# Designing a minibinder against an ADP-ribosylglycohydrolase family protein

How can a binder cover exposed hydrophobic side chains while satisfying the acidic groups around them? This site on an ADP-ribosylglycohydrolase family protein from Streptomycetaceae has strands rich in leucine and alanine, bordered by aspartates and glutamates that are costly to bury without a partner.

Target sequence: MAATLSAYAVANAAHVSQSWAWKARDAGIIHAPYTEEDVIALQVYACVAQLVWPGERRVRSEKHGLELWQSLAVNAAREAMSDPLTSAETVLWVLQDAALLATTAGERAALELDQLRGRTAFRLPLGEWIAQVPQTLAQLPTSRPRKPRPPMTAA

Starting binder, 88 residues: MKVEELVEEMEKKLIEKIEKKESGSILVELKKEEYSEEELEEFAKLAKEVVKRLAEKYPNYIATVAIEYPEDKLRAIARVYRLAHPRR

Computed backbone of the complex, before any changes:
């Protein structure tokens, strides 16, 4: 059973600000109660939301949603979390129209000779990100006690 | 289990992912103690033919298979990836 995480823990483990967690939640990319899978989904979301393809202008989004290629990358990251082959060597290749996973050296070589040949792609070290999540979560401080607040007063 | 049946099960599981509009992967391992070299070669051939057919039949998917020979076995890693836009 996956432990539930606070929004603070999710953003910290994904190495992003709280505003990225809010954007991802509002866009439906992650959902409370949060788990380690949401950490990875958030990390990939924040990454792909900032990517600009060569020869394209920055696309201004009026919402925090994802284009389909970005959603495919986030979905691939979630699938990697339950894939028994996933390891620290797992790589996620993000293309303009697809997201491809490769874990073994043979898989990586085959993709480079075929599906990636002649195409611009971003290489995300997904396996390293996944492997770091438990360590990052274990190192987070516990919730700080808040100072008591005086009762709310009318203005 | 016959090679042809292993390939058929692999294809069936990949098609299930495609029909759910998902991406996914299937791992198949054949031990060299259970299969002859000829059977392993036939499996690899048929598995490659499966992914080729799937890529042709489903223009909104990429289908791949990586054939590897770790110690004492053949390992096939088959994956289907949804495309943002169907191929023409």
């Amino acid at each position: 059973m996956a432990a539930t995480l606070s929004a603070y823990a999710v953003a910290n483990a994904a190495h992003v600000s709280q505003s990225w967690a809010w954007k991802a939640r509002d866009a439906g990319i992650i959902h409370a109660p949060y788990t380690e899978e949401d950490v990875i989904a958030l990390q990939v979301y924040a990454c792909v939301a900032q990517l600009v393809w060569p020869g394209e202008r920055r696309v201004r989004s009026e919402k925090h949603g994802l284009e389909l290629w970005q959603s495919l990358a986030v979905n691939a990251a979630r699938e990697a979390m339950s894939d028994p082959l996933t390891s620290a060597e797992t790589v996620l290749w993000v293309l303009q129209d697809a997201a491809l996973l490769a874990t073994t050296a043979g898989e990586r070589a085959a993709l480079e000779l075929d599906q990636l040949r002649g195409r611009t792609a971003f290489r995300l070290p997904l396996g390293e990100w996944i492997a770091q999540v438990p360590q990052t979560l274990a190192q987070l401080p516990t919730s700080r006690p808040r100072k008591p607040r005086p009762p709310m007063t009318a203005a | 289990m016959k090679v042809e049946e292993l390939v058929e099960e692999m294809e069936k599981k990949l098609i299930e992912k495609i029909e759910k509009k998902e991406s996914g992967s299937i791992l198949v391992e054949l031990k060299k103690e259970e299969y002859s070299e000829e059977e392993l070669e036939e499996f690899a051939k048929l598995a490659k033919e499966v992914v080729k057919r799937l890529a042709e039949k489903y223009p909104n998917y990429i289908a791949t298979v990586a054939i590897e020979y770790p110690e004492d076995k053949l390992r096939a890693i088959a994956r289907v990836y949804r495309l943002a836009h169907p191929r023409r």

Every structure and outcome described here is computed, not measured. Each variant alters the binder and is compared with the parent sequence, meaning the best design up to that point.

## 1. S23->D + Y81->F

Binder loop residue S23 grazes target E79. Y81, on the binder's third strand, lies against target A99 and L100 and hydrogen-bonds to the L101 backbone. What follows from adding a charge and removing the tyrosine hydroxyl?

Prediction: The variant ranks far worse, and no reliable binding arrangement emerges. Repulsion between D23 and target E79 is plausible, but this pair alone cannot show which change is responsible.

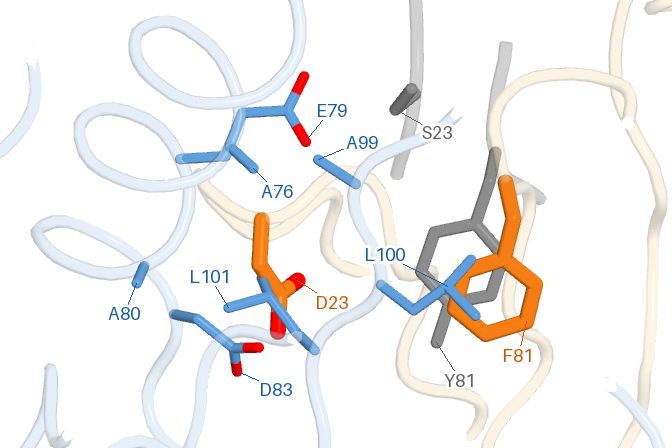
S23->D + Y81->F laid onto the parent's pose near target E79, D83, L100 and L101, with old side chains gray, new ones orange and target residues blue. These views use one predicted model apiece and draw its polar contacts as dashes; the text follows the consensus of the predictions, so the two can differ.

## 2. E68->L + L83->E

On the binder's second strand, E68 hydrogen-bonds to target T104, while binder loop residue L83 touches target D97. Can acid and leucine trade places?

Prediction: The changes are predicted to be strongly deleterious, leaving the binder's placement uncertain. Leucine cannot make the side-chain hydrogen bond, and E83 may repel target D97; either could contribute.

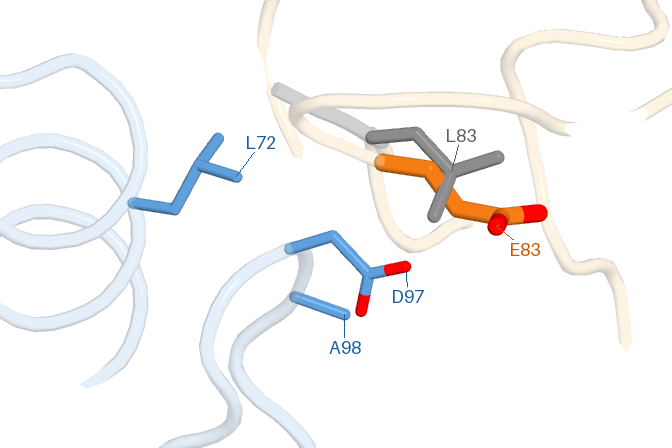
L83->E beside target L72, D97 and A98.

## 3. L27->F

L27, on the binder's first strand, rests against target L85. What does an aromatic ring do here?

Prediction: The ranking hardly moves, so the parent sequence stays. F27 reaches target D83, P84 and L85, and binder S25 gains a hydrogen bond to target E79. Binder A66 and Y81 lose touch with target E107 and A99, respectively, perhaps offsetting those gains.

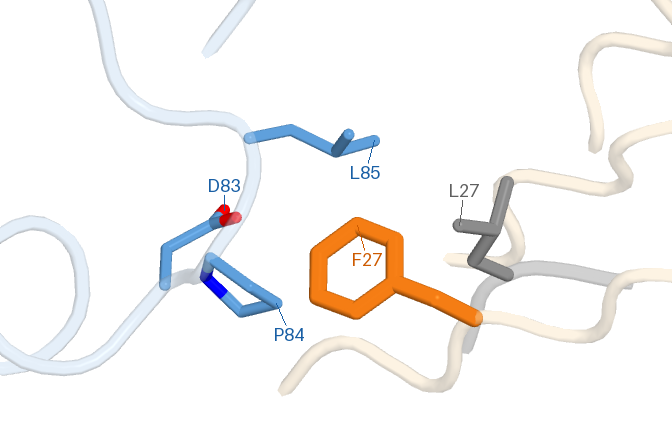
L27->F beside target D83, P84 and L85.

## 4. L27->I + E68->D

Binder L27 contacts target L85, and binder E68 hydrogen-bonds to target T104. How do two conservative changes fare?

Prediction: The pair is predicted to be neutral and is not kept. I27 still meets target L85, but the shorter D68 scarcely reaches T104, and binder A84 loses contact with target W69. The hydrogen bond appears dispensable in this combination.

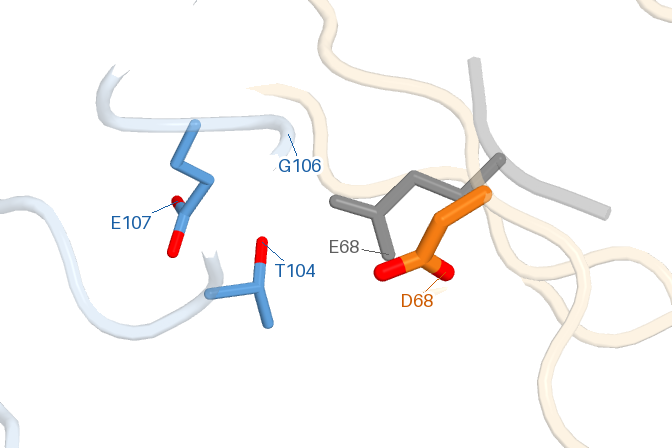
E68->D near target T104, G106 and E107.

## 5. I62->L + Y81->F

I62, on the binder's second strand, touches target Q115. Binder Y81 meets target A99 and L100 and bonds to the L101 backbone. How does this pairing compare?

Prediction: It ranks better and becomes the parent sequence. L62 retains target Q115, F81 lies against target L100 and L101, and binder A84 loses target W69. A nonpolar ring may suit those leucines, although neither change can yet take the credit.

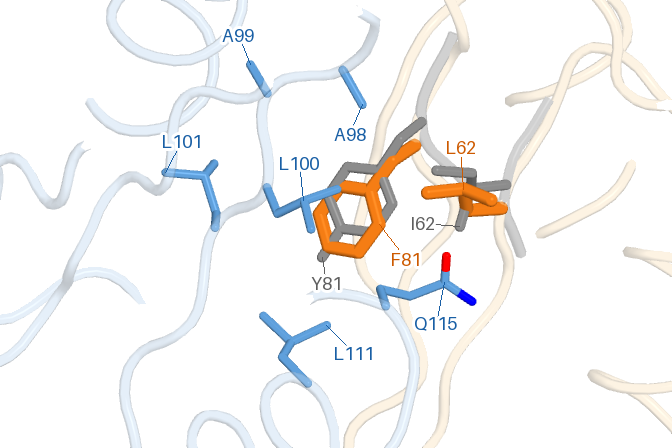
I62->L + Y81->F near target L100, L101 and Q115.

## 6. L62->Y

Binder L62 sits against target Q115. What happens with a larger side chain capable of hydrogen bonding?

Prediction: The predicted effect is negative. Y62 touches the same glutamine, so the contacts offer no clear explanation; the ring may add bulk without finding a new partner.

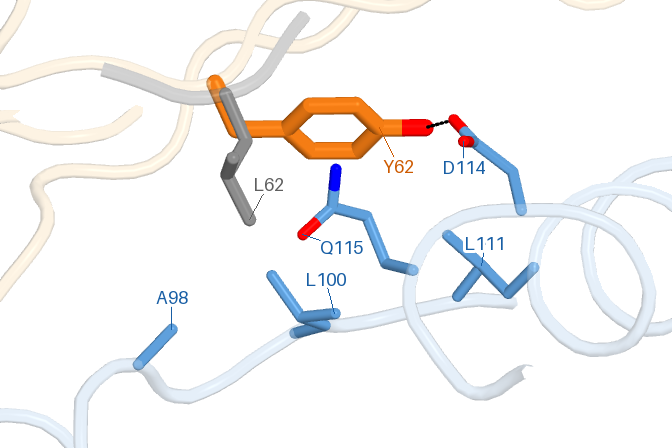
L62->Y near target L100, D114 and Q115.

## 7. A84->H

Binder loop residue A84 touches target L68 and D97, and its backbone hydrogen-bonds to that of D97. How does histidine fare?

Prediction: This variant ranks far worse. H84 preserves those contacts, which leaves the drop unexplained. One possibility is that a bulky, polar ring is hard to accommodate where the backbones meet.

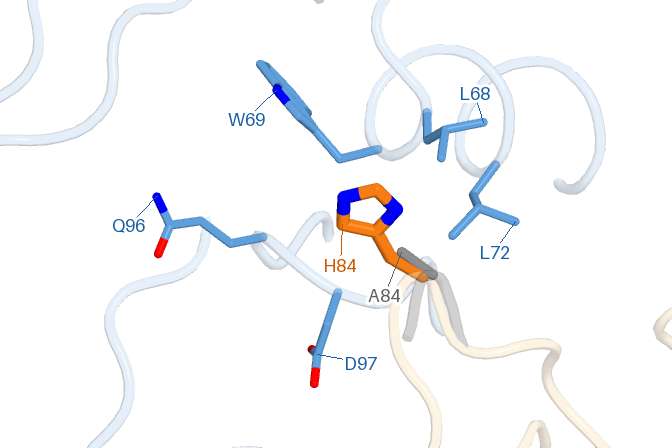
A84->H among target L68, W69, L72 and D97.

## 8. I77->P

I77, on the binder's third strand, lies against target E107. What is the effect of proline?

Prediction: The predicted effect is strongly negative, and the complex cannot be modelled with confidence. Proline lacks an amide hydrogen and restricts backbone geometry, so it probably distorts the strand that also carries binder R79 and F81.

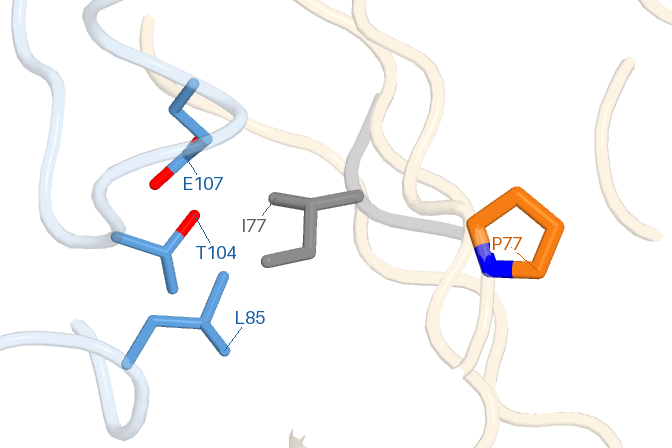
I77->P laid onto the parent's pose near target L85, T104 and E107.

## 9. L62->I

Binder L62 contacts target Q115. Does returning to isoleucine matter?

Prediction: The change is predicted to be beneficial and is carried forward. The contact is unchanged, but isoleucine branches at its beta carbon, which may favor the strand.

The parent sequence now differs from the start only by Y81->F, isolating that change as favorable despite the lost hydrogen bond. Variant 1 is this same sequence plus S23->D, which implicates the aspartate in that result.

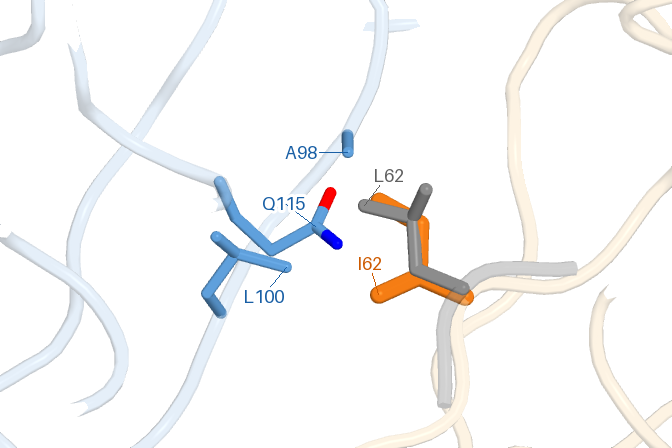
L62->I beside target A98, L100 and Q115.

## 10. A84->M

Binder A84 meets target L68 and shares a backbone hydrogen bond with target D97. What about a long, flexible, nonpolar side chain?

Prediction: Methionine ranks worse. It keeps alanine's contacts and adds target W69, so lost contacts are not the explanation. As with histidine, the position seems to prefer something small.

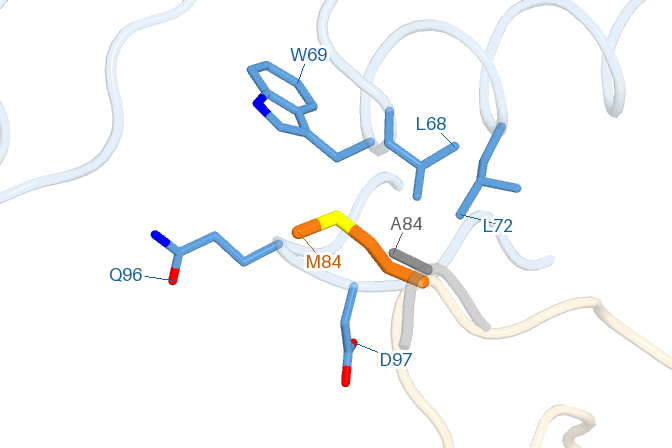
A84->M among target L68, W69 and D97.

## 11. E22->I

Binder loop residue E22 makes only glancing contact with target E79. What comes of removing its negative charge?

Prediction: The predicted effect is negligible, and the parent sequence is retained. I22 likewise just brushes target E79, suggesting that the position is too peripheral to matter much.

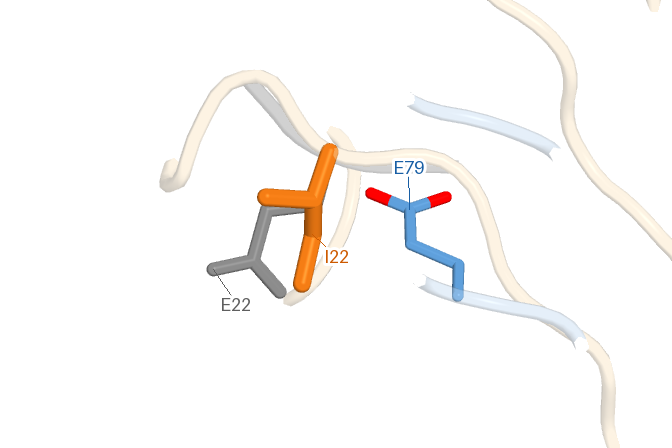
E22->I near target E79.

## 12. F81->M + A84->F

Binder F81 covers target L100 and L101, while binder A84 adjoins target L68 and D97. What if the ring moves from one position to the other?

Prediction: Together the changes rank far worse. Both new residues keep the same partners, and the backbone hydrogen bond survives. Poorer packing at binder position 81 and crowding at 84 are both possible, and cannot be separated here.

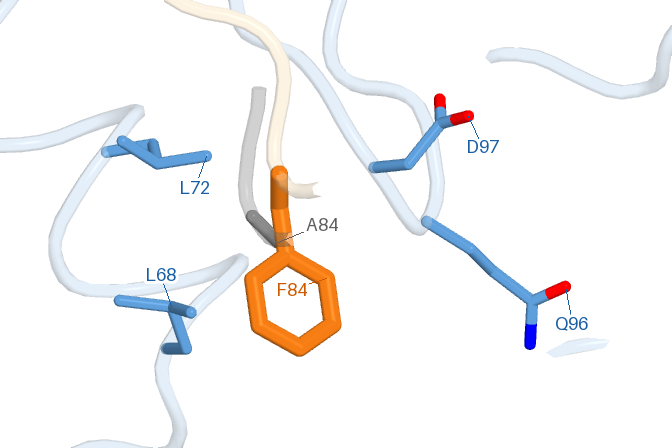
A84->F beside target L68, L72 and D97.

## 13. F81->I

The ring of binder F81 spans target L100 and L101. How does a branched aliphatic side chain compare?

Prediction: Isoleucine is predicted to be highly deleterious. It touches target L100 but no longer L101, suggesting that hydrophobicity is insufficient without the ring's reach and shape.

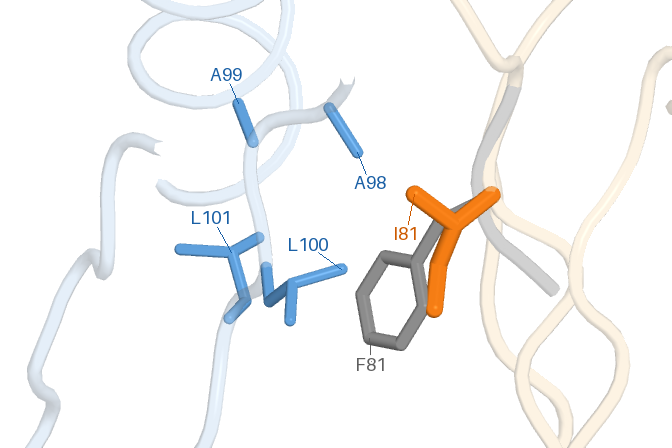
F81->I beside target A98, A99, L100 and L101.

## 14. I62->M

Binder I62 leans on target Q115. What does a longer, unbranched chain do?

Prediction: The variant ranks worse, even though M62 reaches target A98 and L100 as well as Q115. Leucine, tyrosine and methionine all lack beta branching, so support for the strand may matter more here than additional contacts.

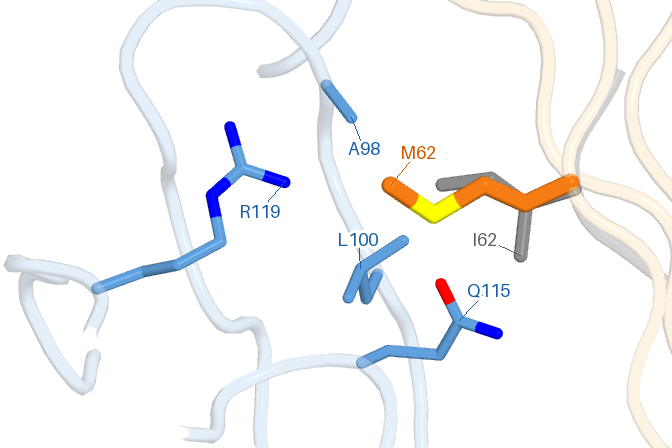
I62->M near target A98, L100, Q115 and R119.

## 15. I77->Y

In the current parent sequence, binder I77 touches target L85 and E107. How does tyrosine fare?

Prediction: The change is predicted to be deleterious. Y77 keeps both partners and adds target T104, so contacts alone do not account for the result. Compact isoleucine may fit this space more comfortably.

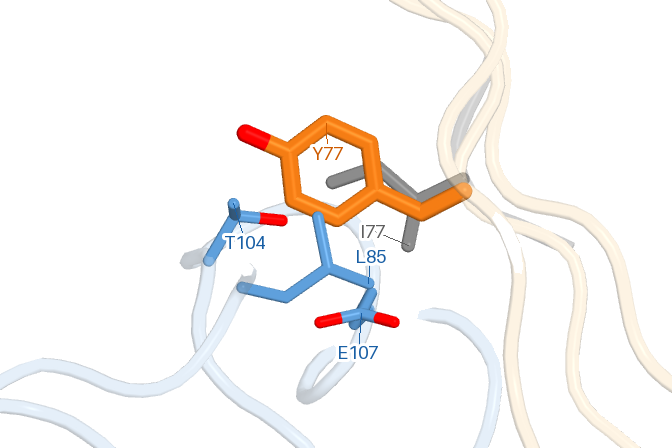
I77->Y among target L85, T104 and E107.

## 16. A66->R

A66, on the binder's second strand, touches target E107. What follows from introducing a long, positively charged side chain?

Prediction: The predicted effect is positive, and R66 enters the parent sequence. It lies against target G106 and E107, where its charge probably complements the acidic surface, although it forms no modelled salt bridge.

Elsewhere, binder R87 gains a salt bridge to target D97 and a hydrogen bond to target Q115. Binder S25 exchanges a hydrogen bond to target D83 for a backbone hydrogen bond with target E79. Some of the benefit may therefore be indirect.

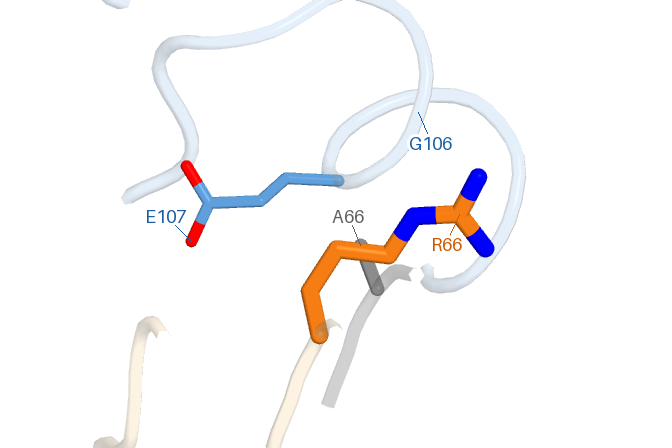
A66->R beside target G106 and E107.

## 17. F81->I

Binder F81 still covers target L100 and L101. With binder R66 present, how does isoleucine rank?

Prediction: Again it ranks far worse. I81 retains only target L100, the binder shifts, and its L27 and L83 lose contact with target L85 and D97, respectively. The ring may help position the whole binding face.

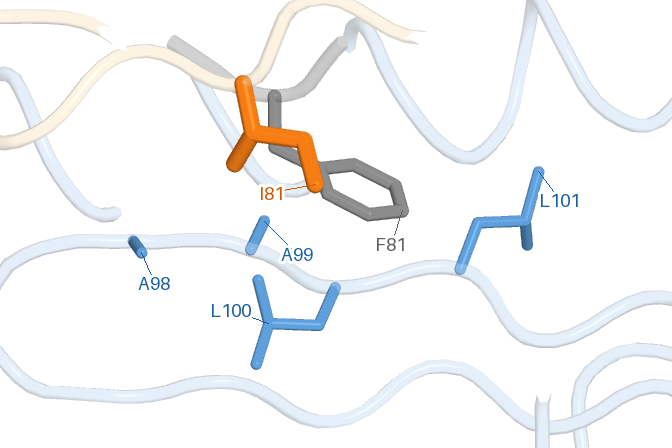
F81->I near target A98, A99, L100 and L101.

## 18. F81->W

Binder F81 presents a single ring to target L100 and L101. What does a larger aromatic system do?

Prediction: Tryptophan has a large negative predicted effect. It meets both leucines, so the cause is not evident from its partners. Together with the tyrosine and isoleucine results, this suggests a close match to phenylalanine's size, shape and lack of polarity.

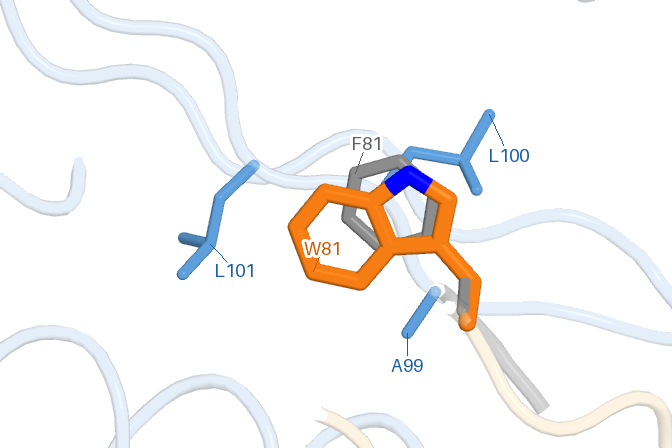
F81->W beside target A99, L100 and L101.

## What this target wants from a binder

The best design is variant 16, carrying A66->R + Y81->F. It ranks far better than the start, and its interface is predicted with confidence.

Final binder sequence: MKVEELVEEMEKKLIEKIEKKESGSILVELKKEEYSEEELEEFAKLAKEVVKRLAEKYPNYIATVRIEYPEDKLRAIARVFRLAHPRR

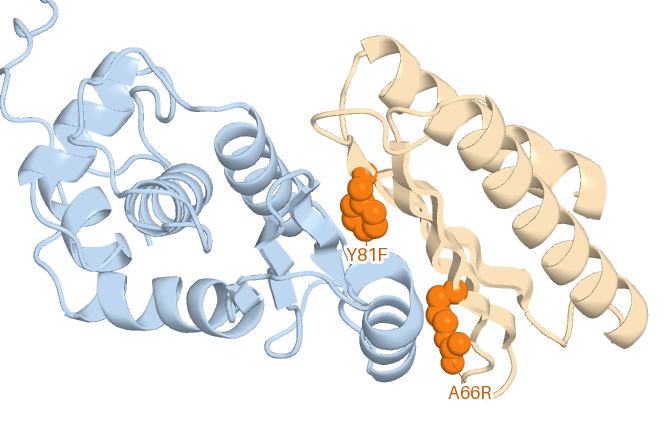
The final complex, with the target pale blue, the binder pale orange and the side chains from A66->R + Y81->F as orange spheres.

The predictions favor a binder whose strands offer closely fitted hydrophobic side chains. Phenylalanine is preferred at binder position 81, against target L100 and L101. Isoleucine is the best residue tried at 62, against target Q115, and at 77, against target L85 and E107. Small alanine is favored at 84, where the binder backbone pairs with target D97.

Around these contacts, the predictions favor positive charge facing the target's acids, as with arginine at binder position 66. In the final model, binder R79 forms salt bridges with target D83 and E107, and binder R87 with target D97, though neither arginine is tested by a change. Binder positions 22 and 27 appear more tolerant.

The predictions argue against aspartate at binder position 23, proline or tyrosine at 77, bulk at 84, and isoleucine or tryptophan at 81. They also give no automatic reward for touching more of the target: larger side chains at 62, 77 and 84 can add contacts and still rank worse.